# Redesigning a nanobody against a bacterial HIT domain-containing protein

Our target was a bacterial HIT domain-containing protein: MVRLAEAADTDGPLLGHLMLVAQKMAAKLGLSNGFRLVINNGRHAGESVPHLHIHLLAGRPMQWPPG

Our starting nanobody, numbered sequentially like the target, was: EVQLVESGGGTVQPGGSLRLSCEVSGTIDEDHIMGWDRQAPGKQRELVATISDDGVTDYADSVKGRFAISRDKDKNTVYLEMNNLKPEDTAVYYCDVYIFNRRLSILSLSWGQGTQVTVSS

The two are predicted to dock like this:
């Protein structure tokens, strides 16, 4: 899967697995104060690698709005 | 980028056993979780088992007590021992690696080409 925008409905279980592993990784890393998941889809969102990946951001207070 | 090669699949009778292996190219220094997914014909892909680099395992309810995931840290190899196999275990099994790069805060997924497991009477 190159990017989220190209996902088919049949990719739902794979995307669910990715979310669950992100949760497992956050637990392993001890991110009890919170974390943010970011998927960059498309050039204006900062996509630079043509395959799906998730940014897992944590370890500091984060601002709103993002960006 | 890592590459994964699955092996050990084949055809067995119900009640039989197989051991799948997945060799990961290179060394993984980052935090990571390895695992196995499977996809049966006409079915959606499902997560079977995971193991973290610190040894914590998780299993799908459908395989608990029958499958065991393990790893060999020296060889970057993950194994799935499958016992008491049933016809519903017939699927293509995929090895997965989730790597967390702390510097970039990126969680990346890589997977292999899959190995066929067939359980037939």
């Amino acid at each position: 899967m190159v990017r989220l925008a190209e996902a088919a409905d049949t990719d739902g279980p794979l995307l669910g697995h990715l979310m669950l592993v992100a949760q497992k990784m956050a637990a392993k890393l001890g991110l009890s104060n919170g974390f943010r998941l970011v998927i960059n889809n498309g050039r204006h969102a900062g996509e630079s690698v043509p395959h799906l990946h998730i940014h897992l951001l944590a370890g500091r207070p984060m601002q709103w709005p993002p960006g | 980028e890592v590459q994964l090669v699955e092996s050990g699949g084949g055809t067995v009778q119900p009640g039989g056993s197989l051991r799948l292996s997945c060799e990961v190219s290179g060394t993984i220094d980052e935090d990571h979780i390895m695992g196995w997914d499977r996809q049966a014909p006409g079915k959606q892909r499902e997560l079977v088992a995971t193991i973290s680099d610190d040894g914590v395992t998780d299993y799908a309810d459908s395989v608990k007590g029958r499958f065991a995931i393990s790893r060999d840290k020296d060889k970057n190899t993950v194994y799935l021992e499958m016992n008491n196999l049933k016809p519903e275990d017939t699927a293509v099994y995929y090895c997965d690696v989730y790597i967390f790069n702390r510097r970039l805060s990126i969680l990346s997924l890589s997977w292999g080409q899959g190995t066929q497991v067939t359980v037939s009477s």

All structures and binding effects here were predicted, not measured.

## Round 1: H32I+S52D+S105W

We began with one replacement in each binding loop. In CDR1, H32 grazed target M25 and K28; in CDR2, S52 rested against that same lysine; and in CDR3, S105 shared a backbone hydrogen bond with target L56.

Predicted affinity was higher, and this became the baseline. W105 kept the bond and packed against target L29, L31, L56 and A58, while I32 and D52 made no lasting contact. Covering that hydrophobic patch plausibly helped, though the three effects could not be separated.

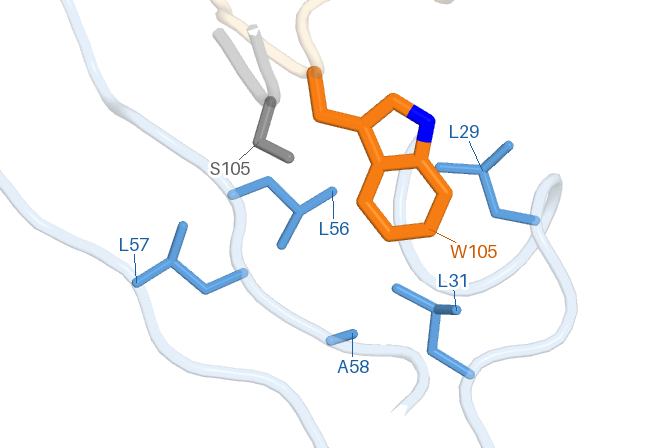
S105W, with the old side chain in gray, the new in orange, and target L29, L31, L56 and A58 in blue. These views use one predicted model apiece and draw its polar contacts as dashes; the discussion ignores those that don't recur across predictions.

## Round 2: I33V+D96L+Y98M

I33 in CDR1 touched target V21. In CDR3, D96 brushed target L14, while Y98 lay against target H17, L18 and V21 and hydrogen-bonded to the histidine.

The calculation disfavored this set. M98 retained only target V21, and V33 and L96 contributed little contact. Thinner coverage of the target helix was a likely cause.

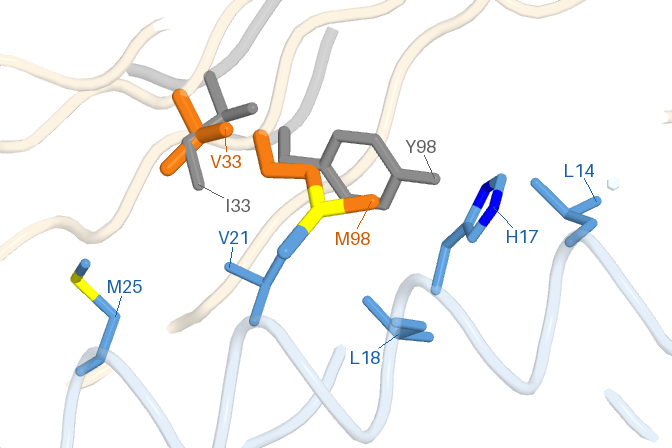
Y98M and I33V beside target H17, L18, V21 and M25.

## Round 3: L109P

Next came a single CDR3 replacement, at a leucine that touched target L14.

Proline was favored and entered the baseline. It settled against target L18, and binder D53 gained a salt bridge to target K28. Because proline restricts the backbone, it may have steadied a loop shape suited to this surface.

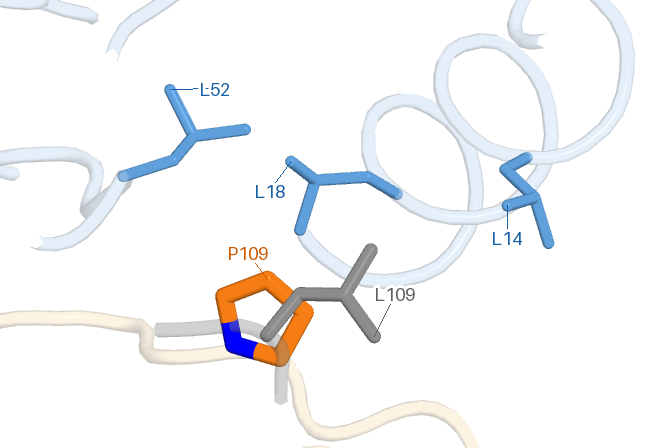
L109P with target L14, L18 and L52.

## Round 4: P109T

What happened when that proline, resting on target L18, became threonine?

Predicted affinity was far lower. T109 still touched target L18 and even added a backbone hydrogen bond to target H51, so the contacts did not explain the drop. Losing proline's rigidity might.

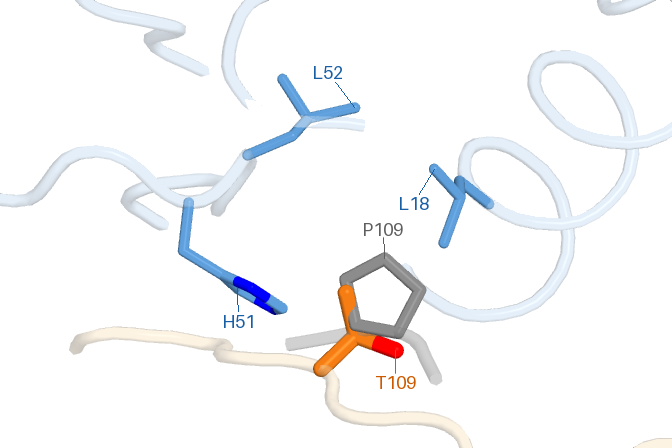
P109T near target L18, H51 and L52.

## Round 5: L107A

L107 in CDR3 nestled among target L18, V21 and A22, its backbone hydrogen-bonded to that of target I54.

Alanine was strongly disfavored, and the nanobody could no longer be placed reliably. Leucine probably served as an anchor between target helix and strand, filling space that a methyl group could not.

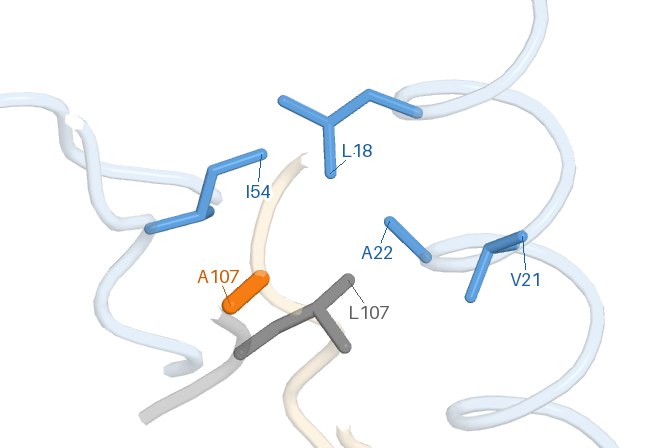
L107A superimposed on the earlier pose, with target L18, V21, A22 and I54.

## Round 6: D53E+P109F

D53 in CDR2 formed a salt bridge with target K28, and P109 in CDR3 touched target L18.

This pair gave much lower predicted affinity. F109 reached target L18, H51 and L52, but the salt bridges from binder positions 31 and 53 to target K28 disappeared. Their loss, the missing proline, or both could have been responsible.

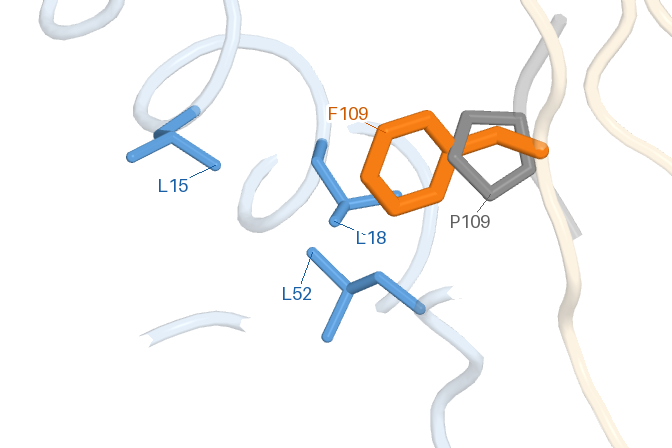
P109F among target L15, L18 and L52.

## Round 7: D31M+Y98F

In CDR1, D31 contacted target M25 and paired with the charge of target K28. In CDR3, Y98 lay on target L18 and V21.

The calculation favored the pair, and both were carried forward. M31 had no stable contact, but F98 covered target H17, L18 and V21, and binder I32 reached target M25. A fully nonpolar ring may have suited this largely hydrophobic helix face, although neither replacement was tested alone.

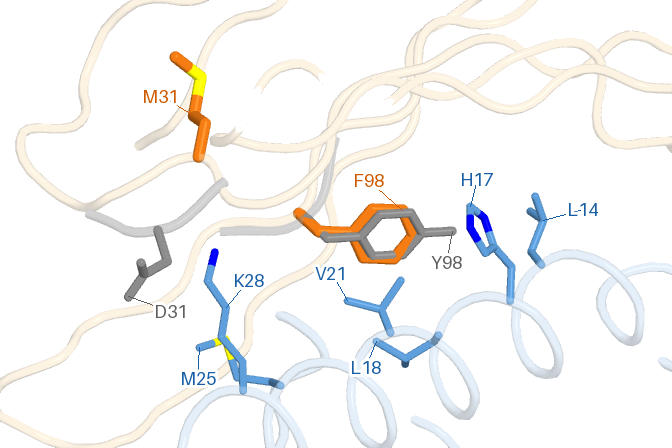
Y98F and D31M with target H17, L18, V21, M25 and K28.

## Round 8: E30D+V56D+L104V

These three residues, one in each CDR, had no persistent contact with the target.

Predicted affinity came out far lower. V104 met target H55 and L57, D56 grazed target K28, and binder I33 lost target V21. Such modest changes offered no clear explanation.

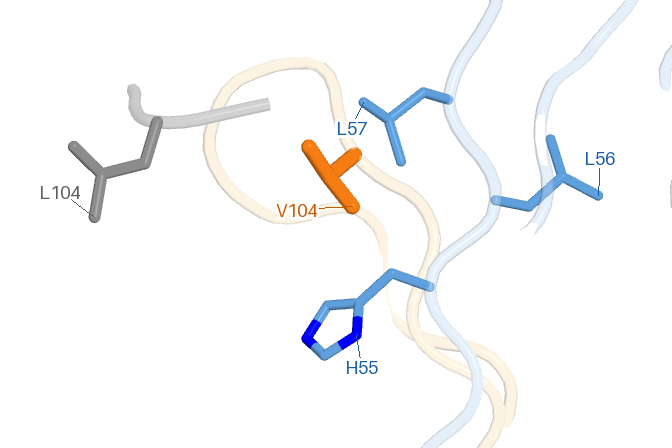
L104V near target H55, L56 and L57, with the old binder superimposed on the new pose.

## Round 9: V56D+I99T

Neither V56 in CDR2 nor I99 in CDR3 steadily touched the target.

Predicted affinity was essentially unchanged, so the baseline stayed. The new residues made no lasting contact either, and this tolerance suggested that V56D alone had not caused the previous drop.

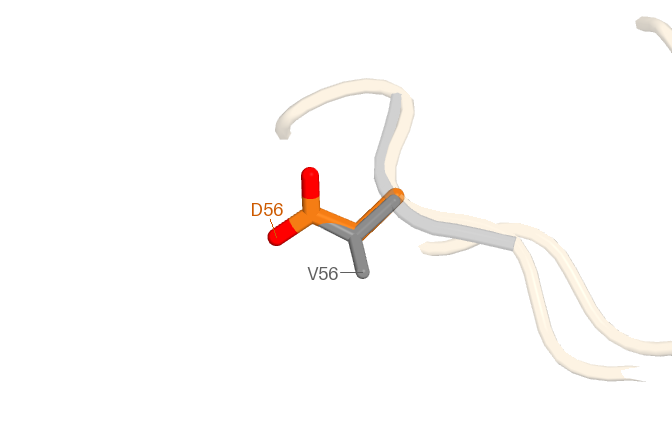
V56D, with no target residue close enough to draw.

## Round 10: I32F+T57I+W105L

I32 in CDR1 touched target M25, T57 in CDR2 had no regular partner, and W105 in CDR3 covered target L29, L31 and L56.

With higher predicted affinity, this trio became the baseline. F32 spread across target V21, K24, M25 and K28. L105 kept only its packing and backbone bond with target L56, and I57 stayed unengaged. The ring's broader reach possibly outweighed the lost tryptophan contacts, but it was not tested separately.

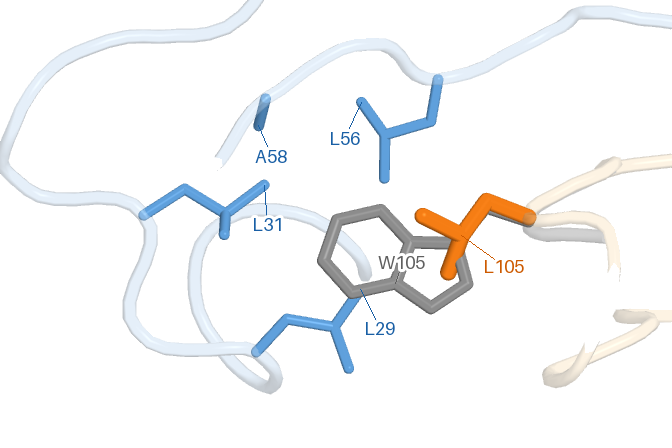
W105L beside target L29, L31, L56 and A58.

## Round 11: F32H+F98Y+L105A

Between them, the binder's F32 and F98 covered the target helix from H17 to K28, while L105 rested on target L56.

The combination was heavily disfavored. H32 merely grazed target M25, A105 kept just its backbone bond, and Y98 preserved the ring's packing. That pointed toward lost hydrophobic contact at positions 32 and 105.

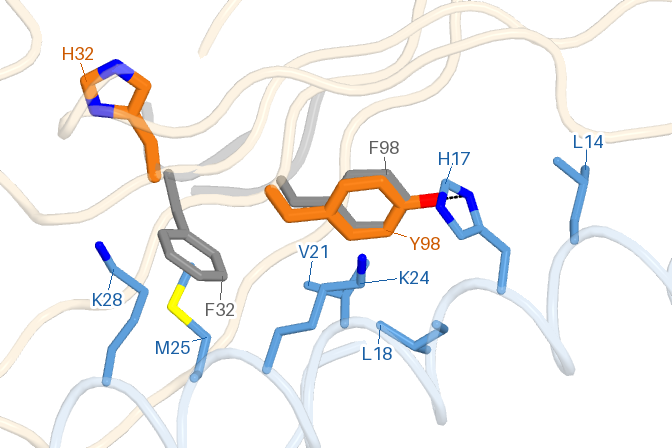
F98Y and F32H along target H17, L18, V21, K24, M25 and K28.

## Round 12: F32Y+P109L

Here F32 lay across target V21, K24, M25 and K28, and P109 touched target L18 and L52.

Predicted affinity fell sharply. Y32 held no steady contact, L109 met target L14 and H51, and framework W111 lost target L18 and L52. An awkwardly placed hydroxyl or a looser CDR3 could each have contributed.

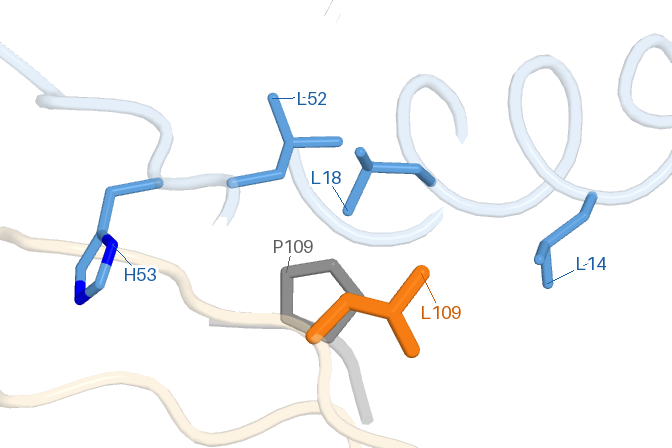
P109L with target L14, L18, L52 and H53.

## Round 13: F98M+R102W+L107V

All three sat in CDR3. F98 touched target H17, L18 and V21; R102 was near the similarly charged target K28; and L107 contacted target L18, V21, A22 and I54.

The calculation strongly disfavored them. M98 kept the same partners and W102 gained target M25 and L29, but V107 no longer reached target A22, and binder F100 and W111 lost contacts. The shortened anchor was one plausible culprit.

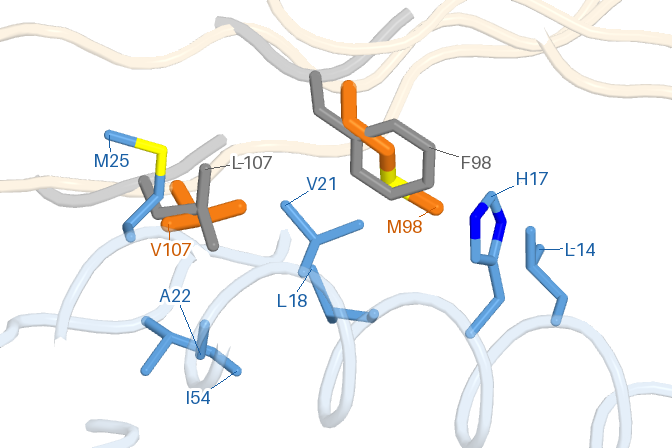
L107V and F98M with target H17, L18, V21, A22 and I54.

## Round 14: E30P+T50S+L107H

E30 in CDR1 and T50 in CDR2 skimmed target K28 and H17, respectively. L107 occupied its site by target L18, V21 and A22.

The result was far lower predicted affinity, with no dependable model of the complex. Polar histidine probably fitted that hydrophobic site poorly, though the other replacements may also have mattered.

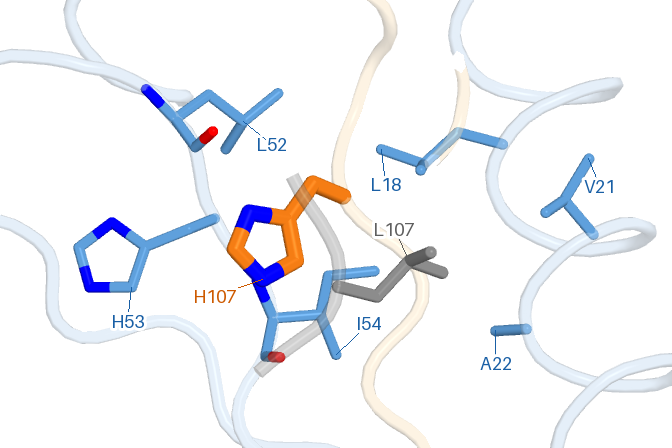
L107H overlaid on the earlier pose, with target L18, V21, A22 and I54.

## Round 15: F32I+L105M

We returned to F32, spanning target V21, K24, M25 and K28, and to L105, on target L56.

The calculation showed no real preference, and we kept the baseline. I32 touched only target M25, while M105 retained target L56 and added target L29. A gain at one position may have offset a loss at the other.

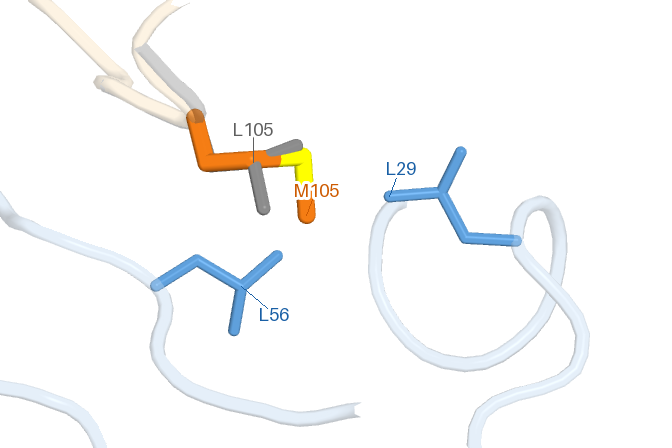
L105M beside target L29 and L56.

## Round 16: I106L+L107S+P109T

Along CDR3, I106 lay against target H53 and H55, L107 against target L18, V21 and A22, and P109 against target L18 and L52.

This variant was strongly disfavored, and its binding arrangement was uncertain. It removed both the leucine anchor and the proline, each costly to replace alone, so the effect of I106L remained unknown.

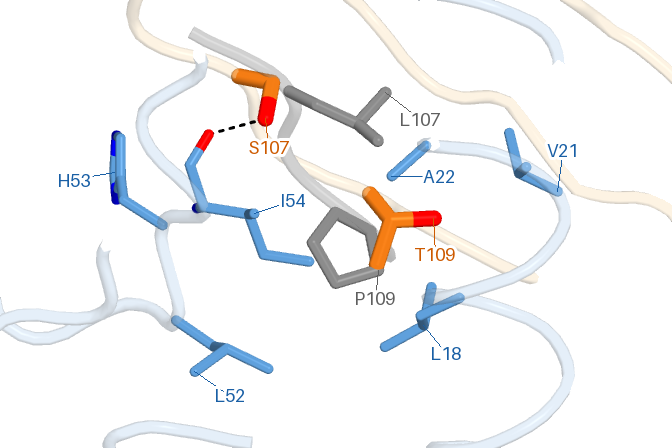
L107S and P109T overlaid on the earlier pose, with target L18, V21, A22 and L52.

## Round 17: F32L

This replacement put leucine in place of the CDR1 ring that covered target V21, K24, M25 and K28.

Predicted affinity was much lower. L32 retained target V21 and M25, but the nanobody shifted: framework R45 and L47 left target L14 and H17, and binder D53 lost its salt bridge, although other contacts formed. The ring may have helped hold the orientation, yet round 15 showed it was dispensable in another combination.

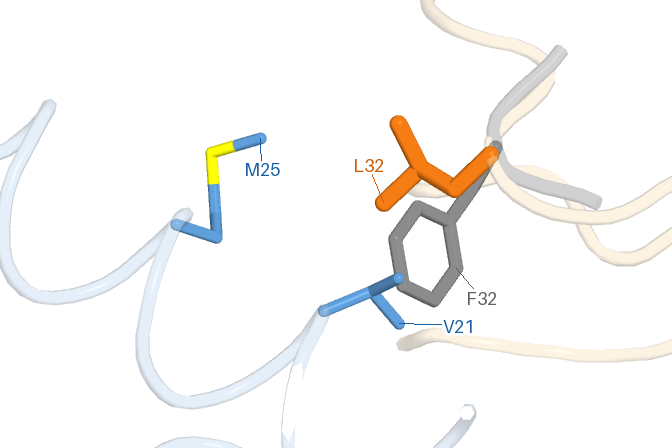
F32L by target V21 and M25, with the old binder superimposed on the new pose.

## What this target wants from a binder

The best design came from round 10, with far higher predicted affinity than the start. It carried D31M+H32F+S52D+T57I+Y98F+S105L+L109P: EVQLVESGGGTVQPGGSLRLSCEVSGTIDEMFIMGWDRQAPGKQRELVATIDDDGVIDYADSVKGRFAISRDKDKNTVYLEMNNLKPEDTAVYYCDVFIFNRRLLILSPSWGQGTQVTVSS

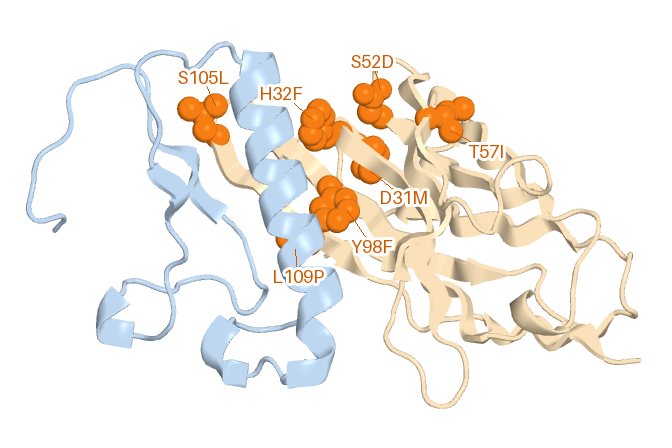
The final complex, with the target pale blue, the binder pale orange, and side chains changed from the start as orange spheres.

The predictions favored a hydrophobic CDR3 that covered the target helix while positions 105 and 107 made backbone bonds to the target strand at L56 and I54. The clearest preferences were leucine at 107 and proline at 109. Less directly, they supported phenylalanine at 98 and a sizeable nonpolar residue at 105. In CDR1, phenylalanine was favored at 32, though isoleucine did about as well alongside M105.

Binder F100, I106 and W111 extended the hydrophobic surface, framework R45 and L47 touched the helix, and D53 and D54 paired with target K28, but none was tested alone.

The calculations argued against small or polar residues at 107, replacing P109, and histidine, tyrosine or leucine at 32. Extra contacts elsewhere did not restore predicted affinity in those variants.